Our target is a DUF6794 domain-containing protein from Pseudomonadota, or possibly a single domain of it. Here is its sequence: MGNNWSSIHRDVLHSPVTVAEAVARLLLVLEEKDQLTIAAMEPNNLIDLHFGLGLAIRNAYDLHNPDNPLLLECATSHPDDAALFIIHALWQRLQ

The site is mostly helical, taking in the stretch from I47 to N59 along with W5, D34, D80 and their neighbours.

The binder is an antibody Fv, which starts as: VH: EVQLVQSGAEVKKPGESLKISCKGSGYSLNGYYIGWVRQMPGKGLEWMGYISHDESRPRYSEKFKVQVTISADKSISTAYLQWSSLKASDTAMYYCARLFGTDSLVFVIDVWGQGTLVTVSS VL: DIVMTQTPLSLSVTPGQPASISCRSSQSLVFSSGHSNLHWYLQKPGQSPQLLIYEASNRFSGVPDRFSGSGSGTDFTLKISRVEAEDVGVYYCMQLLLDPPTFGQGTKVEIK

Predicted starting complex, target first:
């Protein structure tokens, strides 16, 4: 079962409590080619990453846990919305 | 064993409403999505949209977003596909499918429902 | 949307002979981990689709080893080393990298 990305990066991605921290940790584990791909995307198309990067973020940051302080930082209770918020913040950081 | 069981075949007339169901069993709902796929008679597979089990927020492909409503009832592990006014061109087989994500940033459909045949004719 | 193009669209095979189906995507299906977001499904007559190959080359549980997948980036191939009667149906490639997910047109495999 998939395992490479999550298992390789577990110690780095462990439990951010702020969006800035979440983005900083993603920058440490994303390959340069993927950062360039994200940076080149139009902001309205970031939703297209829902299945790939969005899934990884939801799982790595435990966004399905309703007590996760990161949800409050994203101003939402929904893991999909929180993942998208973090993707937008990542995209902004890469500009 | 993971199963998706869909409601039975439907024969309808143009202008009628319809809601078909897809009930999941045998798995934890967290981290999974239910997608809907249309197959018109003799044609290939077309993605319609999906819904998260835990939020009940549907997302649609552009082609279908004004044609159907996707919804879910988390308490009974059931997703729905719904038309307010059927057309003859809605005649098709409709599958629900479970989207399973791997940690390698890859989503896959690993389980399909048995399909619901919808026939719309005068 | 990512366009998935299959060739051939129809294939008639003598039992025991090999078959090869090509799938080409309009953009790379490799992202982040190096894994390909390309999957192969078989829809046997009168049945729901079923997963054969995931991530371009991994056989799903219970799939015979005569099925193999290869390729990366934009060009992918499904091979059946020795076609059997039970392999009849329509084969679809599918990408799940970007929303909306998209399928190839399908390749109908028949026994002649």
């Amino acid at each position: 079962m998939g395992n490479n990305w999550s298992s390789i990066h577990r110690d780095v991605l462990h439990s951010p409590v702020t969006v800035a921290e979440a983005v900083a940790r993603l920058l440490l584990v994303l390959e340069e080619k993927d950062q360039l791909t994200i940076a080149a995307m139009e902001p309205n198309n970031l939703i297209d990453l829902h299945f790939g990067l969005g899934l990884a973020i939801r799982n790595a940051y435990d966004l399905h846990n309703p007590d996760n302080p990161l949800l409050l930082e994203c101003a939402t209770s929904h893991p999909d919305d929180a993942a998208l918020f973090i993707i937008h913040a990542l995209w902004q950081r890469l500009q | 064993e993971v199963q998706l069981v869909q409601s039975g075949a439907e024969v309808k007339k143009p202008g009628e409403s319809l809601k078909i169901s897809c009930k999941g069993s045998g798995y934890s709902l967290n981290g999974y999505y239910i997608g809907w796929v249309r197959q018109m008679p003799g044609k290939g597979l077309e993605w319609m949209g999906y819904i998260s089990h835990d939020e009940s927020r549907p997302r649609y492909s552009e082609k279908f977003k004004v044609q159907v409503t996707i919804s879910a009832d988390k308490s009974i592990s059931t997703a729905y596909l719904q038309w307010s006014s059927l057309k003859a061109s809605d005649t098709a087989m409709y599958y629900c499918a479970r989207l399973f994500g791997t940690d390698s940033l890859v989503f896959v459909i690993d389980v399909w429902g048995q399909g619901t045949l919808v026939t719309v004719s005068s | 949307d990512i366009v998935m193009t299959q060739t051939p669209l129809s294939l008639s095979v003598t039992p025991g002979q090999p078959a090869s189906i090509s799938c080409r995507s309009s953009q790379s299906l490799v992202f982040s981990s190096g894994h390909s977001n390309l999957h192969w499904y078989l829809q046997k007559p009168g049945q729901s689709p079923q997963l054969l190959i995931y991530e371009a080359s991994n056989r799903f549980s219970g799939v015979p080893d005569r099925f193999s997948g290869s390729g990366s980036g934009t060009d992918f191939t499904l091979k059946i080393s020795r076609v059997e009667a039970e392999d009849v149906g329509v084969y679809y490639c599918m990408q799940l990298l970007l929303d909306p997910p998209t399928f190839g047109q399908g390749t109908k495999v028949e026994i002649k």

Every structure and every change in binding I describe is computed, and none is measured. Antibody residues are marked heavy or light and numbered sequentially along each chain; unmarked residues are the target's. Each mutant is made from, and compared with, the best design so far, the incumbent, and only an improvement is carried forward.

We begin with light S32Y and light S33Q, which together are predicted to be neutral. Both enlarge serines in CDR-L1, but neither the starting antibody nor the mutant is placed reliably on the target.

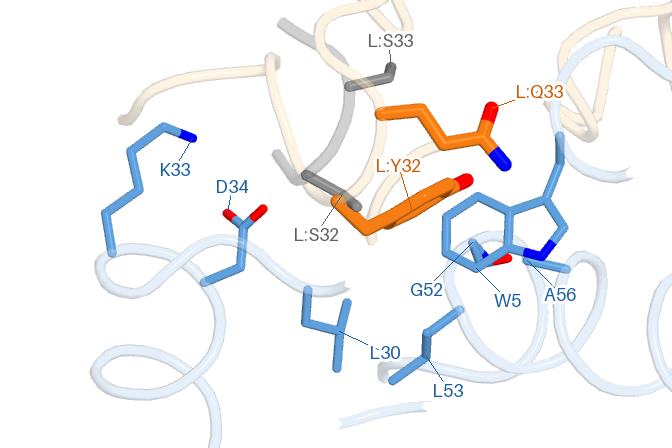
Light S32Y and S33Q near target D34 and L53, with old side chains gray, new ones orange and target residues blue. Here and below, any dashes link polar atoms that lie close in one sampled model; the text goes by what most predictions agree on, which may be fewer bonds.

With light L96G, computed binding goes down. CDR-L3 loses a hydrophobic side chain and may become more flexible, though we have no dependable contacts to examine.

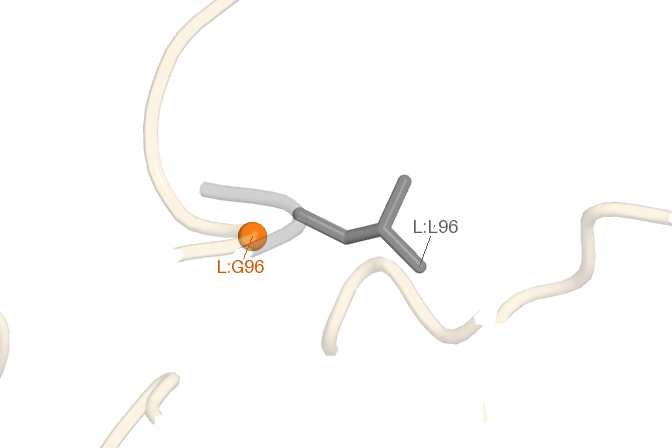
Light L96G, with no target residue near enough to draw.

Heavy Y33N with heavy F107I gives a poorer predicted binder. CDR-H1 and CDR-H3 each lose an aromatic ring, and with the docking uncertain I cannot say which matters.

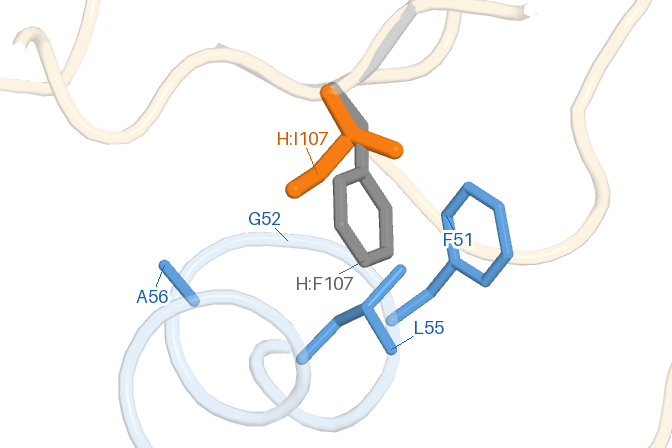
Heavy F107I near target F51 and L55, with the old binder overlaid on the new pose.

Light P101Y is predicted to be deleterious. Removing a proline could reshape CDR-L3, but the complex is too uncertain to confirm that.

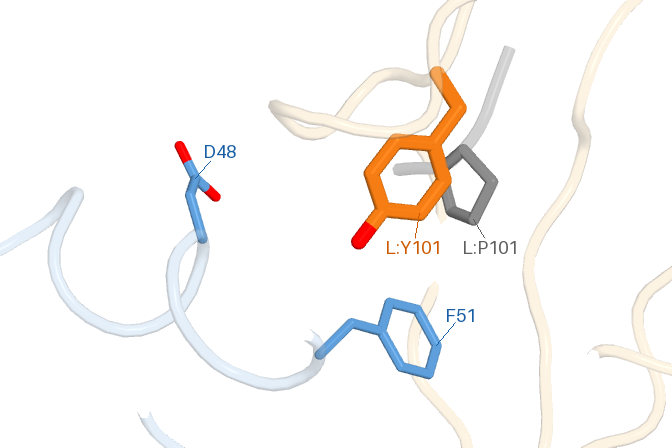
Light P101Y beside target D48 and F51.

For light S32R, predicted binding is weaker. A long, positive side chain in CDR-L1 leaves the antibody's position unresolved.

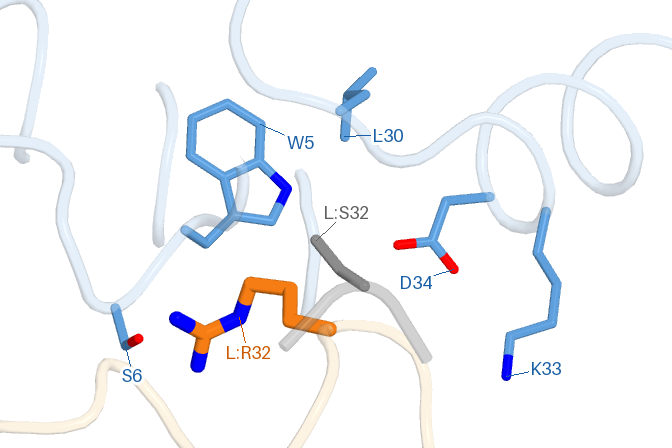
Light S32R near target K33 and D34.

The heavy Y50L mutant is expected to be a weaker binder. CDR-H2 gives up a ring and a hydroxyl, again without a trustworthy structure to explain the loss.

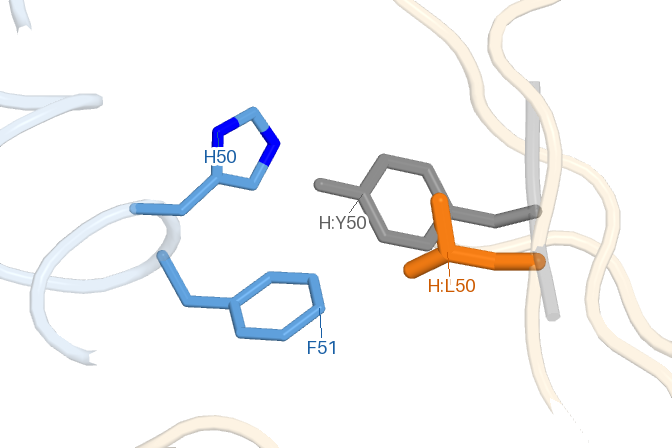
Heavy Y50L beside target H50 and F51.

Now take heavy L105I with light S32L: computed binding goes up, and this becomes the incumbent. A well-defined complex appears. Heavy I105, in CDR-H3, rests against W5 and A56, while light L32 lies on G52 and L53 and hydrogen bonds to D34 through its backbone. Both side chains plausibly suit these nonpolar surfaces, but the credit belongs to the pair.

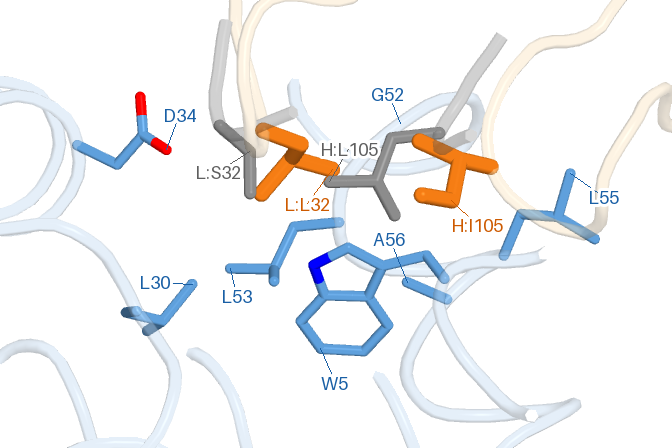
Light S32L and heavy L105I among target W5, D34, L53 and A56.

Heavy D54G with heavy I105L is predicted to be deleterious. Heavy position 54, in CDR-H2, has no consistent contact either way. The leucine still meets W5 and A56 and adds L55, yet heavy D103 and heavy S104 lose hydrogen bonds to N4, and the latter also to N59. Either replacement might shift CDR-H3.

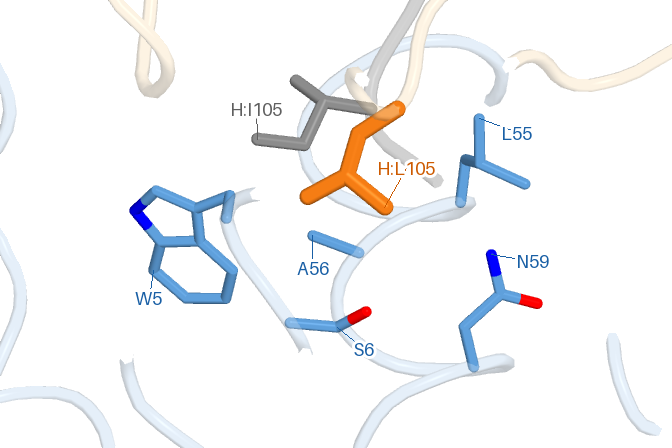
Heavy I105L near target W5, L55 and A56.

Heavy Y33A makes a poorer predicted binder. The tyrosine leans on H50 and D80 and hydrogen bonds to R58 and D80. Alanine keeps none of this, and the heavy S104 backbone bond to N59 goes too. This polar patch seems to suit a ring tipped with a hydroxyl, which can both donate and accept hydrogen bonds.

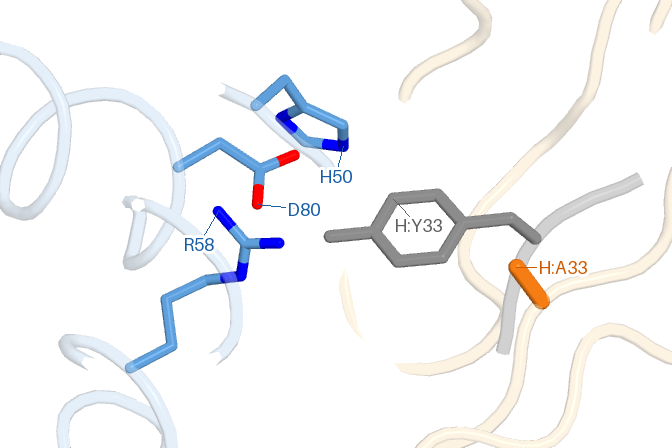
Heavy Y33A with target H50, R58 and D80.

With heavy S104G, predicted binding is about the same, so the serine stays. It hydrogen bonds to N4, S6 and N59, whereas glycine only grazes the surface. Perhaps those bonds gain little over bonds to water, so we should be wary of blaming other results on their loss.

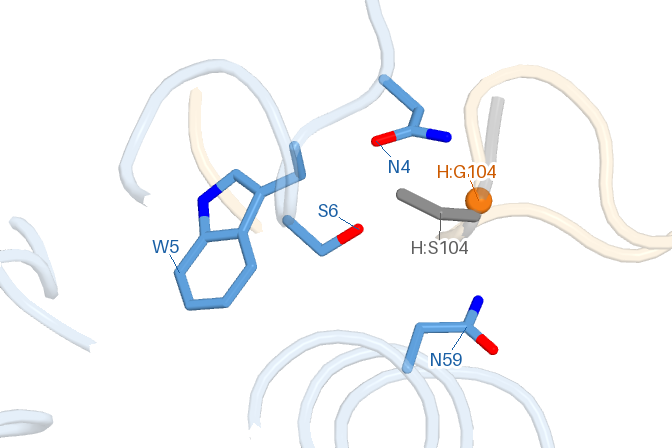
Heavy S104G near target N4, S6 and N59.

Combine heavy R59Y with heavy F107W, and computed binding goes down sharply. In the incumbent, the CDR-H2 arginine lies against I47 and the CDR-H3 phenylalanine against F51 and L55. The mutant cannot be placed reliably. Tryptophan may crowd the interface, or the lost charge may matter; we cannot separate the two.

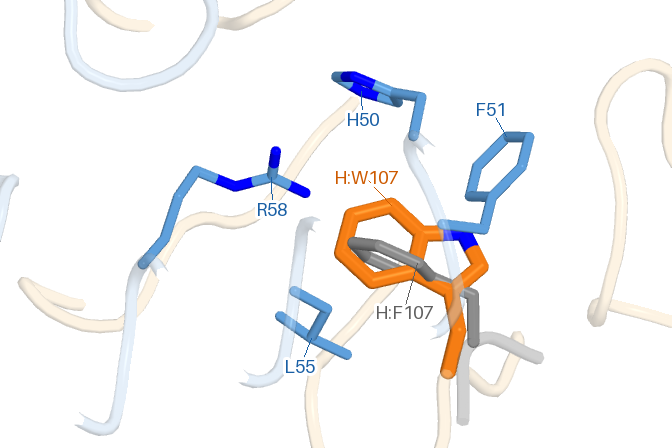
Heavy F107W beside target F51 and L55.

Light L97D is expected to give a weaker binder. The CDR-L3 leucine only brushes D48 and G52. The aspartate gains a backbone-to-backbone hydrogen bond with G52, but heavy D103 and heavy S104 lose their bonds to N4, and heavy S104 its packing against N59. A negative charge near D48 may be unwelcome.

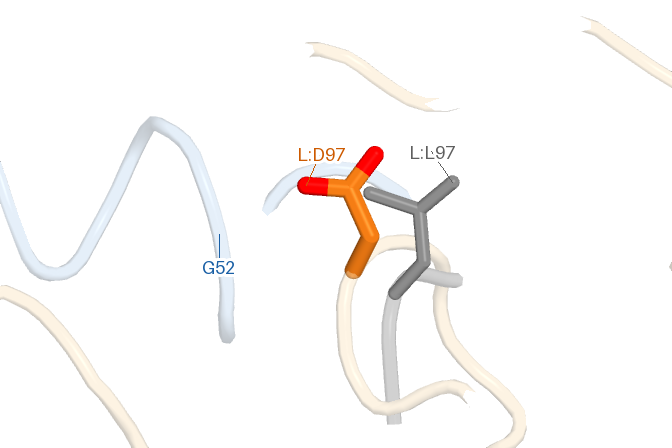
Light L97D beside target G52.

Light N37Y is predicted to be beneficial, and we keep it. The CDR-L1 asparagine makes no lasting contact, whereas tyrosine reaches G52, which light L32 now releases. Glycine leaves a flat spot on a helix, and a ring probably covers it well.

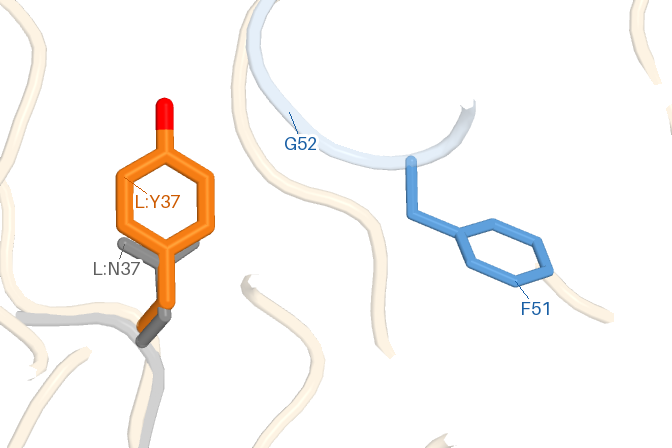
Light N37Y near target F51 and G52.

Heavy E55Y with heavy F107A yields a better predicted binder, our new incumbent. The CDR-H2 glutamate touches and hydrogen bonds to H78 but sits close to the like-charged D81; tyrosine makes no stable contact. The alanine keeps F51 and gives up L55. Elsewhere, hydrogen bonds form from heavy Y33 to R58, as seen earlier, and from the heavy D103 backbone to N4. Less repulsion, less crowding or both could be responsible.

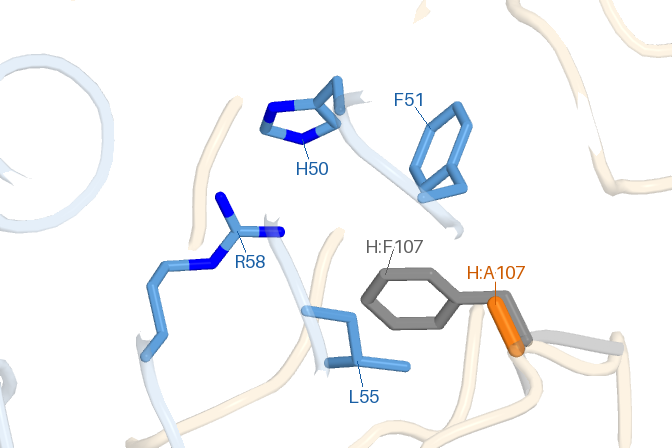
Heavy F107A with target F51, L55 and R58.

With light L96I, predicted binding is stronger, and the replacement is carried forward. Both isomers sit against F51, so the contacts do not explain the gain. Branching nearer the backbone may simply fit better.

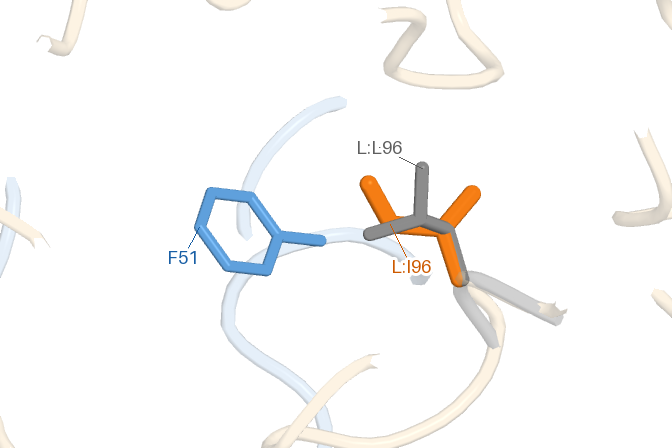
Light L96I beside target F51.

Heavy I105G with light F31D is expected to be a far weaker binder. The isoleucine covers W5 and A56, and the CDR-L1 phenylalanine nestles among D34, T37, I38 and L53. Without them, the docking becomes uncertain. Stripping both hydrophobic patches while bringing an acid toward D34 is a likely cause, though each replacement's share is unknown.

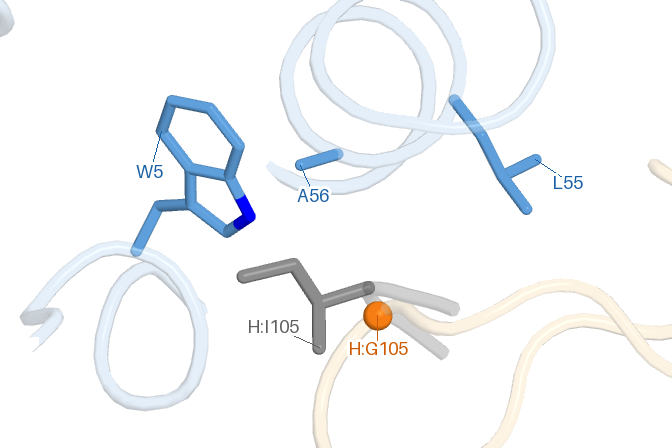
Heavy I105G near target W5 and A56.

Light L98A is predicted to be strongly deleterious. This CDR-L3 leucine presses against D48, which alanine hardly reaches. That seems a small change for so large an effect, so the leucine may also support the loop's shape.

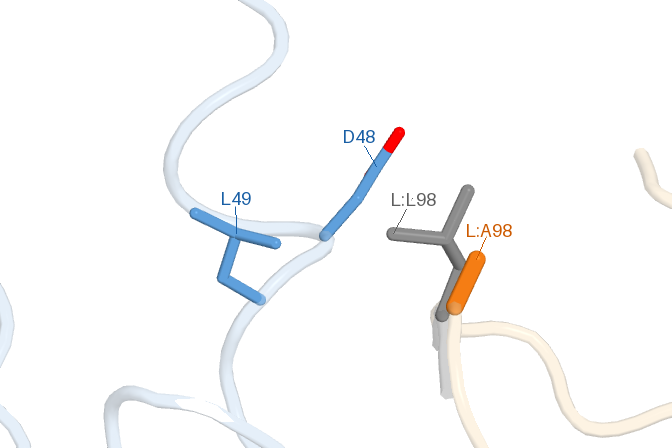
Light L98A beside target D48 and L49.

When heavy I105L and light I96L restore the original leucines, computed binding goes down. Heavy L105 keeps W5 and A56 and adds N4, while light L96 still meets F51, so the contacts offer little explanation. We already know light position 96 favors isoleucine in these predictions, so the heavy replacement need not be at fault.

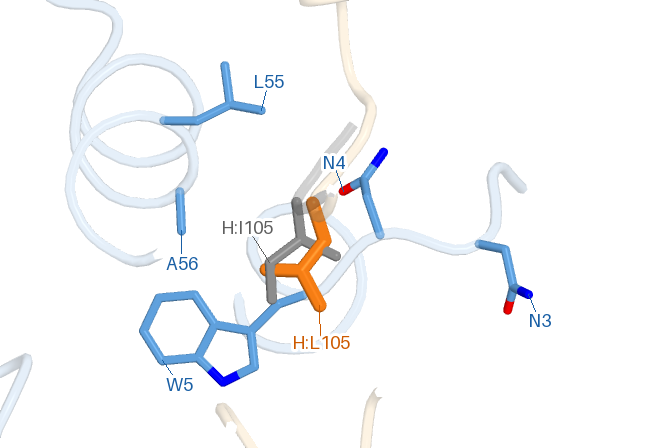
Heavy I105L near target N4, W5 and A56.

The best design overall carries heavy E55Y, L105I and F107A with light S32L, N37Y and L96I. It is a far better predicted binder than the start, with a confidently modelled interface. Its sequence is: VH: EVQLVQSGAEVKKPGESLKISCKGSGYSLNGYYIGWVRQMPGKGLEWMGYISHDYSRPRYSEKFKVQVTISADKSISTAYLQWSSLKASDTAMYYCARLFGTDSIVAVIDVWGQGTLVTVSS VL: DIVMTQTPLSLSVTPGQPASISCRSSQSLVFLSGHSYLHWYLQKPGQSPQLLIYEASNRFSGVPDRFSGSGSGTDFTLKISRVEAEDVGVYYCMQILLDPPTFGQGTKVEIK

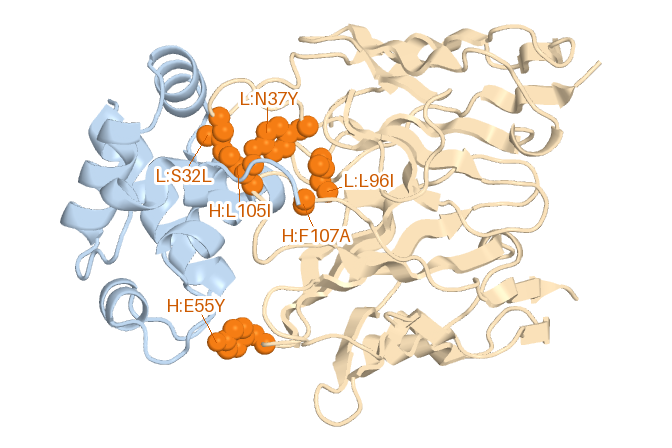
The final complex, with the target pale blue, the binder pale orange and side chains that differ from the start as orange spheres.

So what does this target want? The predictions favor a hydrophobic cradle for F51, built here from heavy W47, Y50, L99 and A107 with light I96 and P101. Among the positions tested singly, they favor isoleucine at light 96, leucine at light 98 against D48, tyrosine at light 37 over G52, and tyrosine at heavy 33 bonding to R58 and D80.

On the less direct evidence of paired replacements, they favor hydrophobic side chains at light 31 and 32 around L53 and at heavy 105 on W5 and A56, along with a small residue at heavy 107 and an uncharged one at heavy 55. The final model also answers the target's acids with salt bridges, heavy R57 to D81 and heavy R59 to D48, while the side chain at heavy 104 appears dispensable.

The predictions argue against trimming heavy Y33, heavy Y50 or the side chains at light 96 and 98, and against tyrosine in place of light P101 or arginine at light 32. More tentatively, they discourage extra bulk at heavy 107 and new negative charge near the target's D34, D48 or D81.